# Nanobody designs against a Sphingobacteriaceae RelE/ParE family toxin

The target was a type II toxin-antitoxin system RelE/ParE family toxin from Sphingobacteriaceae.

Target sequence: MNHILRYSPDAETDLDEIDEYYTDISSSVVKNFFKEFFETIAFIEQDPKLFQVRYRGIRIAPMYRYPYGIHYIHNQNSITILRVLHTKRYFK

Starting nanobody, numbered sequentially like the target: QVQLQESGGGLVQAGGSLRVSCAASGRTSDLRFVAWFRQAPGKEREFLAAMFRNVTGNYGDSVRGRFTISRDYAKNSVDLQLDGLRPEDTAVYYCAASDRFGSESDFDLYAYWGQGTQVTVSS

Co-folded model of the target and the binder:
């Protein structure tokens, strides 16, 4: 099923910060993070309702090897990635 | 700000192989995706494969298992190895790049395009 995939400005900023943070640590870590990130995006595209709604219509797809969640919404033919947050930042 | 140059196209017999290369110049540090598309006459542009920086992304269904995208660090290029070529693979092959996040197969994601390289597969 083909959905229009969009990233919010906040999500793009989140990803740029993650990229910068892990690049300062190790190029292999940043490579592996984004490999899993895009694999998780592929799961969302395949089945946007796979992950349950958590709050305000927002779903969270957890990453397996990294303590991050992909916060997104699904509306008919579109998926919007809202945030990519460390799990400790879920609880403010 | 970003220029893309494809190379490596040509004429090849069915069952043969070619490697096409995409060199990027200009403000390349902001690029997030580099992808290969193709367009046969009278057809829509078809997604083939993409890379996010050094991470291999997805392949188009028609080419999965036959084409391989990779980065060539010596040439500083993103290459597409075309194996098991068939006459229906005849097309102009385009390199595309994006400085934004989005669906890697969506041609509207890509703001920068090369001029294309012709691949012709004879039977």

All structures and effects here were computed, not measured, with each outcome drawn from a comparison of predicted interfaces.

## Design 1: F52M

The binder's F52, in CDR2, lay against the target's helical residues F34 and F38. With methionine there, predicted affinity fell relative to the starting nanobody, which remained the incumbent. The binder could not be placed reliably, but a flexible chain probably fitted the two target rings less well than a flat aromatic did.

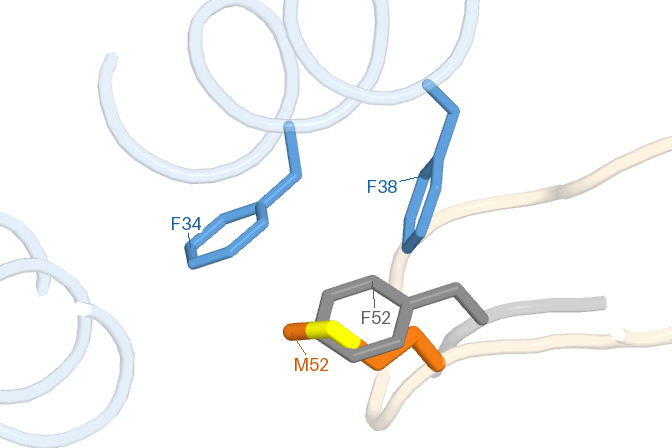
F52M beside target F34 and F38, with the old side chain gray, the new one orange and target residues blue. Dashes in these pictures mark polar contacts in a single prediction; the text goes by what most predictions agree on, which may be fewer bonds.

## Design 2: S103F

S103, in CDR3, rested on the target's strand residue L5. Phenylalanine was predicted to destabilize the complex and was not kept. The binding mode became uncertain; the ring may have been too bulky for the space serine occupied.

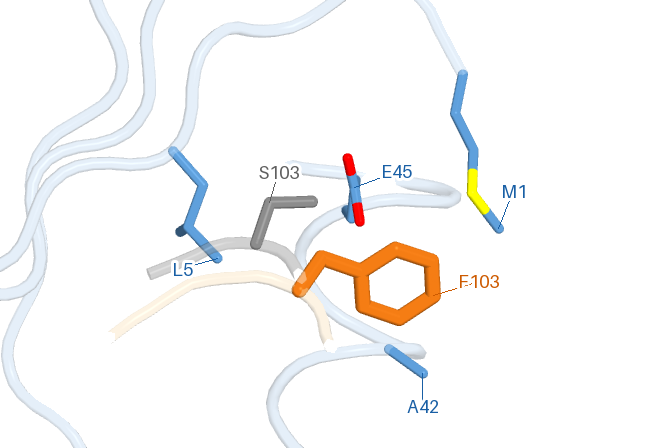
S103F with target M1, L5, A42 and E45.

## Design 3: F101S

The CDR3 residue F101 nestled among the target's Y7, E12 and L15. Predicted affinity decreased sharply with serine, and the edit was dropped. No dependable pose emerged. Losing the ring presumably removed a hydrophobic anchor spanning the target's strand and helix.

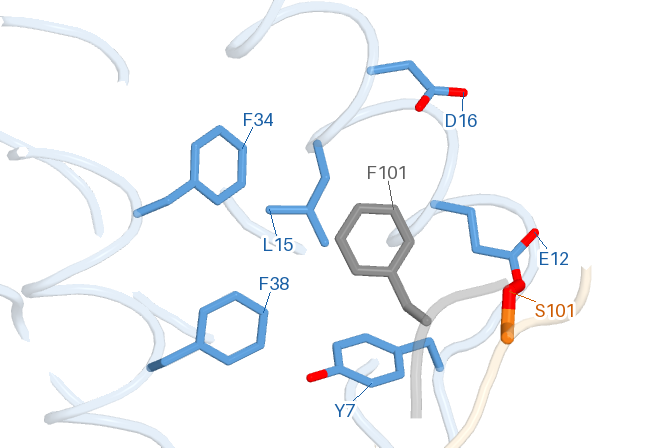
F101S with target Y7, E12, L15, D16, F34 and F38.

## Design 4: T56V

T56, in CDR2, had no consistent contact with the target. Valine made the modelled interaction much stronger, and this design became the incumbent. V56 had no lasting contact either, so the contacts did not explain the gain. The edit exchanged a hydroxyl for a methyl while preserving the branched shape.

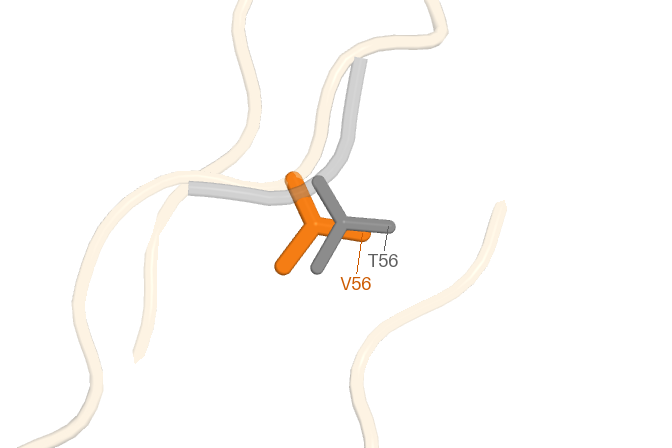
T56V, with no target residue near enough to draw.

## Design 5: F101Y

In the incumbent, F101 touched the target's Y7, E12, L15 and F38. Predicted affinity fell with tyrosine, so phenylalanine stayed. Y101 retained the first three contacts and hydrogen-bonded to target D16, while the binder's R53 settled against target D19. The F38 contact disappeared, however, suggesting that the new polar bond did not make up for lost hydrophobic packing.

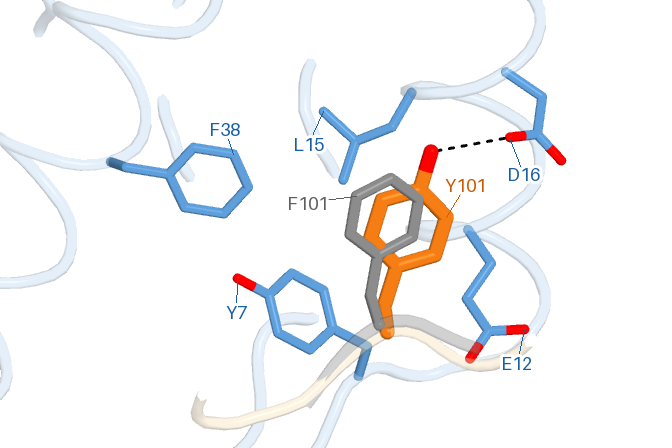
F101Y with target Y7, E12, L15, D16 and F38.

## Design 6: R32Q

R32, in CDR1, formed a salt bridge with the target's D16. Glutamine weakened the modelled interaction and was discarded. Q32 found no regular partner. Elsewhere, the binder's R53 bridged to D16, its N58 hydrogen-bonded to the target's F38 backbone, and its S103 bonded to target E45. These additions apparently could not replace a positive charge at position 32.

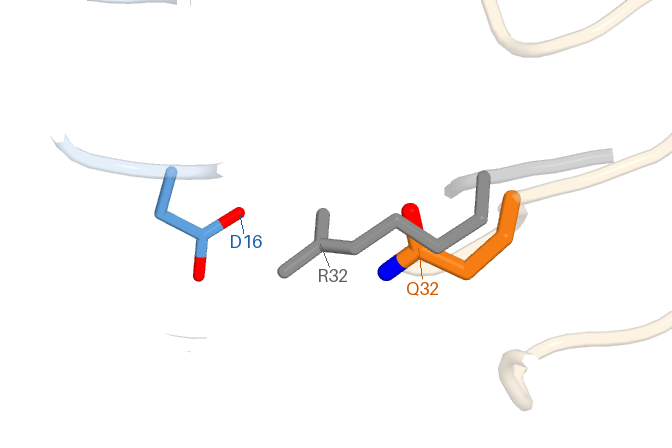
R32Q beside target D16.

## Design 7: R32G

Here glycine replaced the same arginine that paired with target D16. The edit was predicted to destabilize the complex severely, leaving the incumbent in place. The binder's placement was unresolved. Glycine removed both charge and reach, and may also have loosened CDR1.

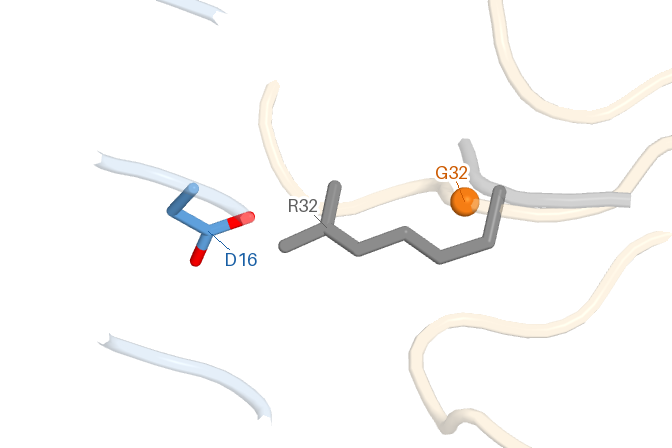
R32G beside target D16.

## Design 8: F101W+G102R

F101 contacted the target's Y7, E12, L15 and F38, while neighbouring G102 only grazed L5 and Y7. Predicted affinity fell steeply, and neither edit was carried forward.

W101 kept the old contacts and added target F34 and F37, R102 formed a salt bridge with E12, and the binder's R32 gained one with D19. The pose also shifted. Two larger side chains may have pushed the binder out of a better fit despite the added contacts, though this design could not separate their effects.

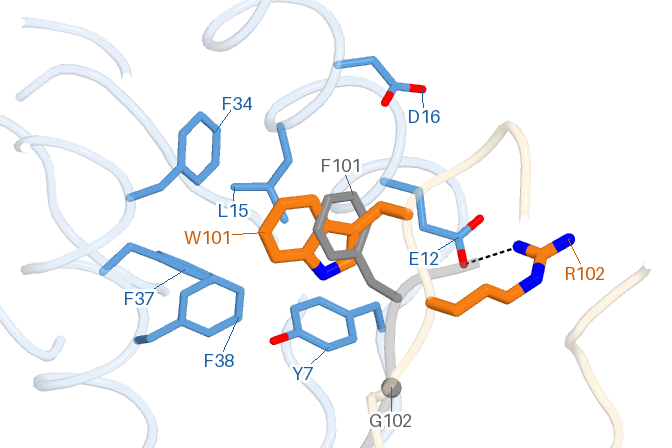
F101W+G102R with target Y7, E12, L15, D16, F34, F37 and F38.

## Design 9: F33M+F52H

F33, in CDR1, leaned on the target's F38, and F52 met both F34 and F38. The modelled interaction became much weaker, and the pair was rejected.

M33 made no persistent contact, H52 reached only F38, and the binder's F101 lost its packing against target E12. The binder's R32, R53 and R100 gained contacts with target E12, D16 and the Y7 backbone, respectively. Poorer coverage of the target's aromatic patch probably outweighed these, although neither edit could be blamed individually.

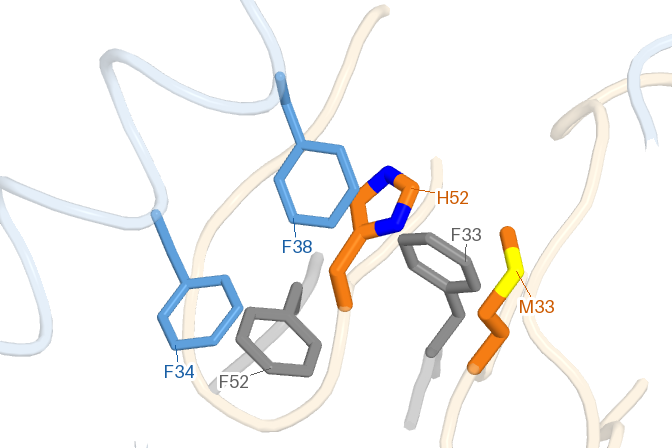
F33M+F52H with target F34 and F38.

## Design 10: F52Y+N54Q

F52 covered the target's F34 and F38, and N54, also in CDR2, lay along its K31. Predicted affinity rose, making this design the incumbent. Y52 preserved both aromatic contacts and added a hydrogen bond to target D19, while Q54 only brushed K31. Gaining a polar bond without sacrificing packing was a plausible benefit, but neither edit was tested alone.

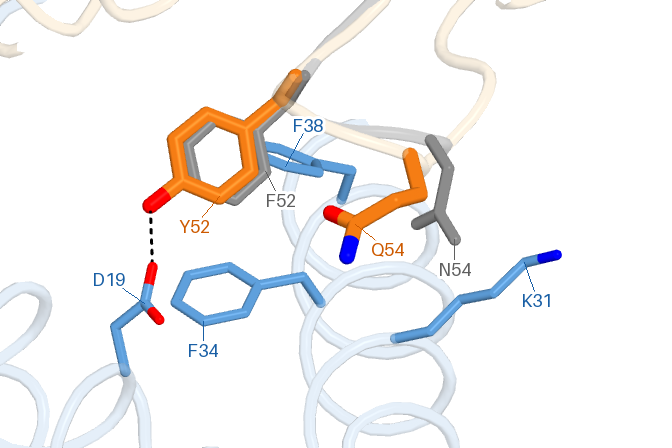
F52Y+N54Q with target D19, K31, F34 and F38.

## Design 11: S103N

S103 now touched the target's L5 and hydrogen-bonded to its E45. Asparagine left predicted affinity essentially unchanged, and serine was retained. N103 made only glancing contact with both residues, suggesting that serine's interactions contributed little and that another small polar side chain could fit.

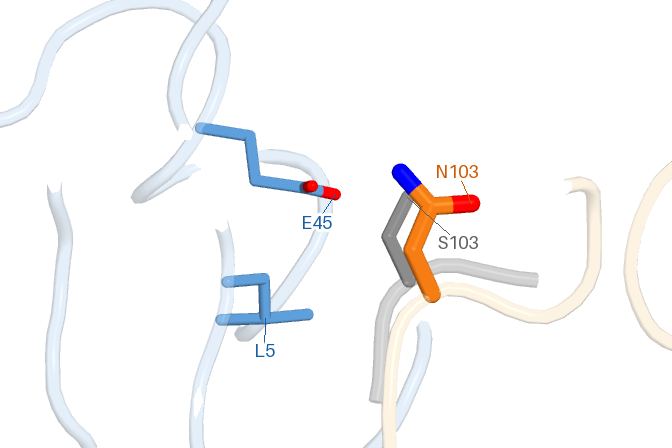
S103N with target L5 and E45.

## Design 12: R32L

By this point R32 formed salt bridges with both E12 and D16 of the target. Leucine decreased predicted affinity greatly and was not adopted. L32 held no stable contact, and the binder's F101 lost its backbone hydrogen bond to E12. As with glutamine and glycine, the likely problem was an uncharged residue facing an acidic surface.

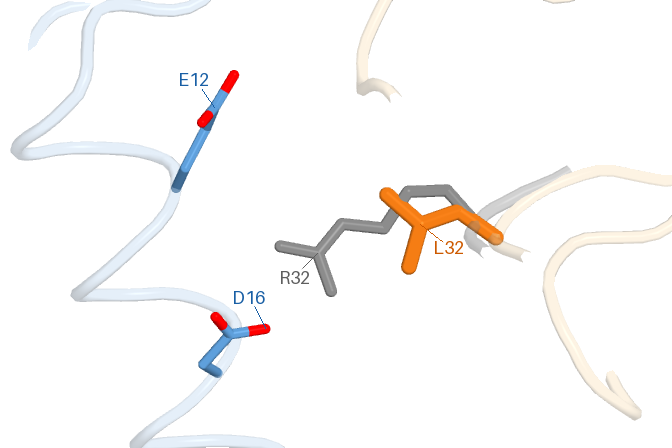
R32L with target E12 and D16.

## Design 13: Y52P+G102Y

Y52 hydrogen-bonded to the target's D19 and lay against F34 and F38, whereas G102 skimmed L5 and Y7. Together the edits were predicted to destabilize the complex strongly, so the incumbent stood. No trustworthy binding mode was found. Proline removed the aromatic ring and constrained the backbone, while tyrosine may have crowded CDR3; either could have contributed.

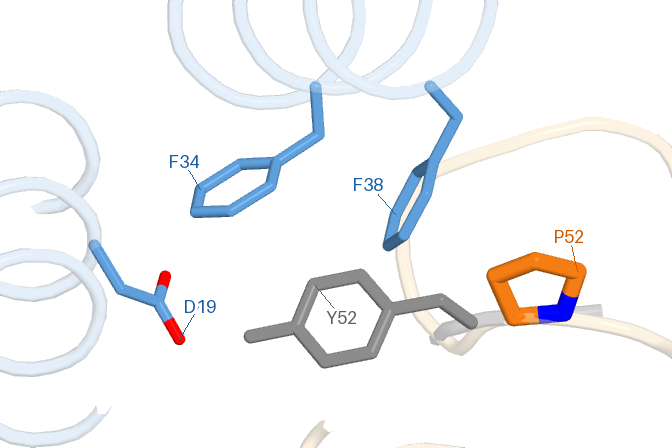
Y52P with target D19, F34 and F38.

## Design 14: G102R

G102, at the fringe of the target's L5 and Y7, was now changed alone. The modelled interaction got weaker, and glycine stayed.

R102 scarcely reached target E12, and the pose shifted. The binder's R32 gained packing and a salt bridge with target D19, and its R53 hydrogen-bonded to T23. Meanwhile, E12 lost its bonds to R32 and the F101 backbone. Both designs containing R102 moved the binder, suggesting that this position had little room for a large side chain.

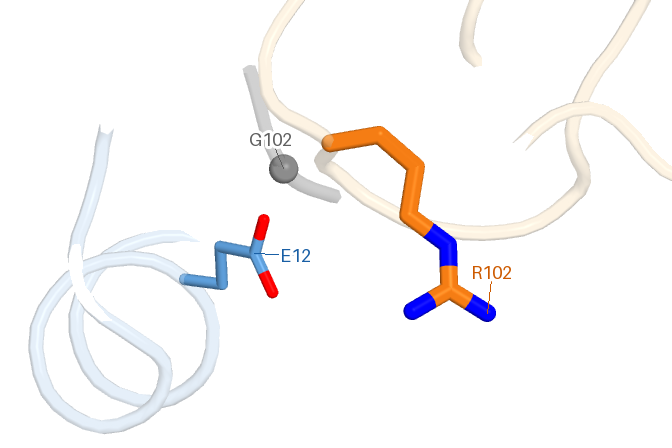
G102R near target E12, with the old binder superimposed on the new pose.

## Design 15: N58F

N58, in CDR2, did not regularly engage the target in the incumbent. Predicted affinity increased with phenylalanine, and the edit was carried forward. F58 settled against target F38, probably extending the aromatic cluster formed with the binder's F33 and Y52. The binder's V56 gained contact with target F34 and its R53 bridged to D16, while its V55 let go of F34 and K35.

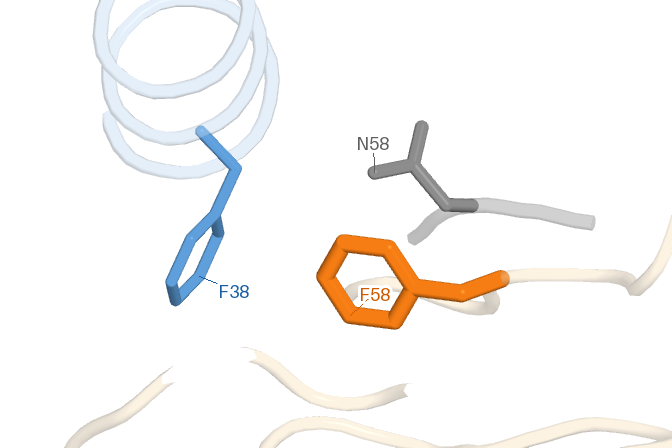
N58F beside target F38.

## Design 16: V55G

V55, in CDR2, still rested against the target's K31. Glycine was predicted to stabilize the complex, and this design took over as the incumbent. G55 hardly met K31, but the binder's Q54 now lay against target D19 and hydrogen-bonded to D19 and T23. Glycine's backbone freedom may have let the loop position its neighbour better.

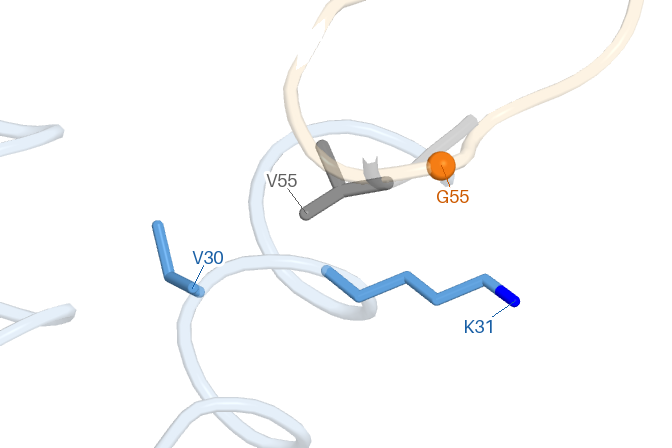
V55G with target V30 and K31.

## Final design: F52Y+N54Q+V55G+T56V+N58F

The best design overall carried five edits, all in CDR2. Its interface was confidently modelled, and its predicted affinity was far higher than the starting nanobody's.

Final sequence: QVQLQESGGGLVQAGGSLRVSCAASGRTSDLRFVAWFRQAPGKEREFLAAMYRQGVGFYGDSVRGRFTISRDYAKNSVDLQLDGLRPEDTAVYYCAASDRFGSESDFDLYAYWGQGTQVTVSS

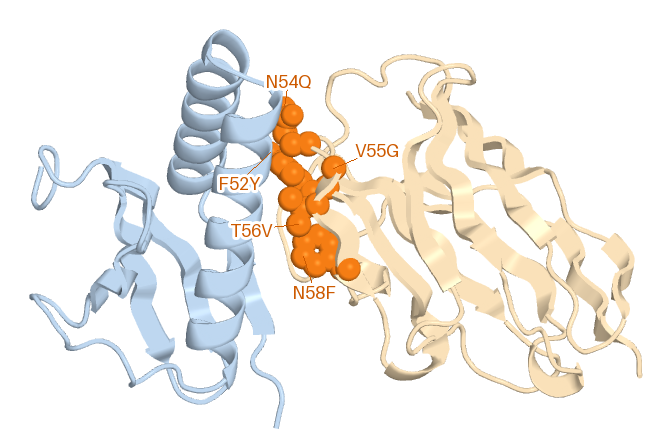
The final complex, with the target pale blue, the binder pale orange and side chains differing from the start as orange spheres.

## What the target wants from a binder

The predictions favored aromatic cover for the target's F34 and F38, supplied by the binder's F33, Y52 and F58, with V56 against target F34 and K35. At binder position 101 they preferred phenylalanine, which contacted target Y7, E12, L15 and F38 and outperformed both serine and tyrosine.

Along the target's acidic helix, they favored positive charges and hydrogen-bond donors. The binder's R32 paired with E12 and D16, and every replacement lowered predicted affinity. Its R100 and R53 bridged to E12 and D19, respectively, but were never varied. Y52 and Q54 also bonded to D19, and Q54 reached T23 once position 55 was glycine.

The predictions argued against removing the charge at binder position 32, losing the six-membered rings at 52 or 101, or adding bulk at 102 or 103. Extra contacts were not favored in designs that shifted the pose or gave up these anchors.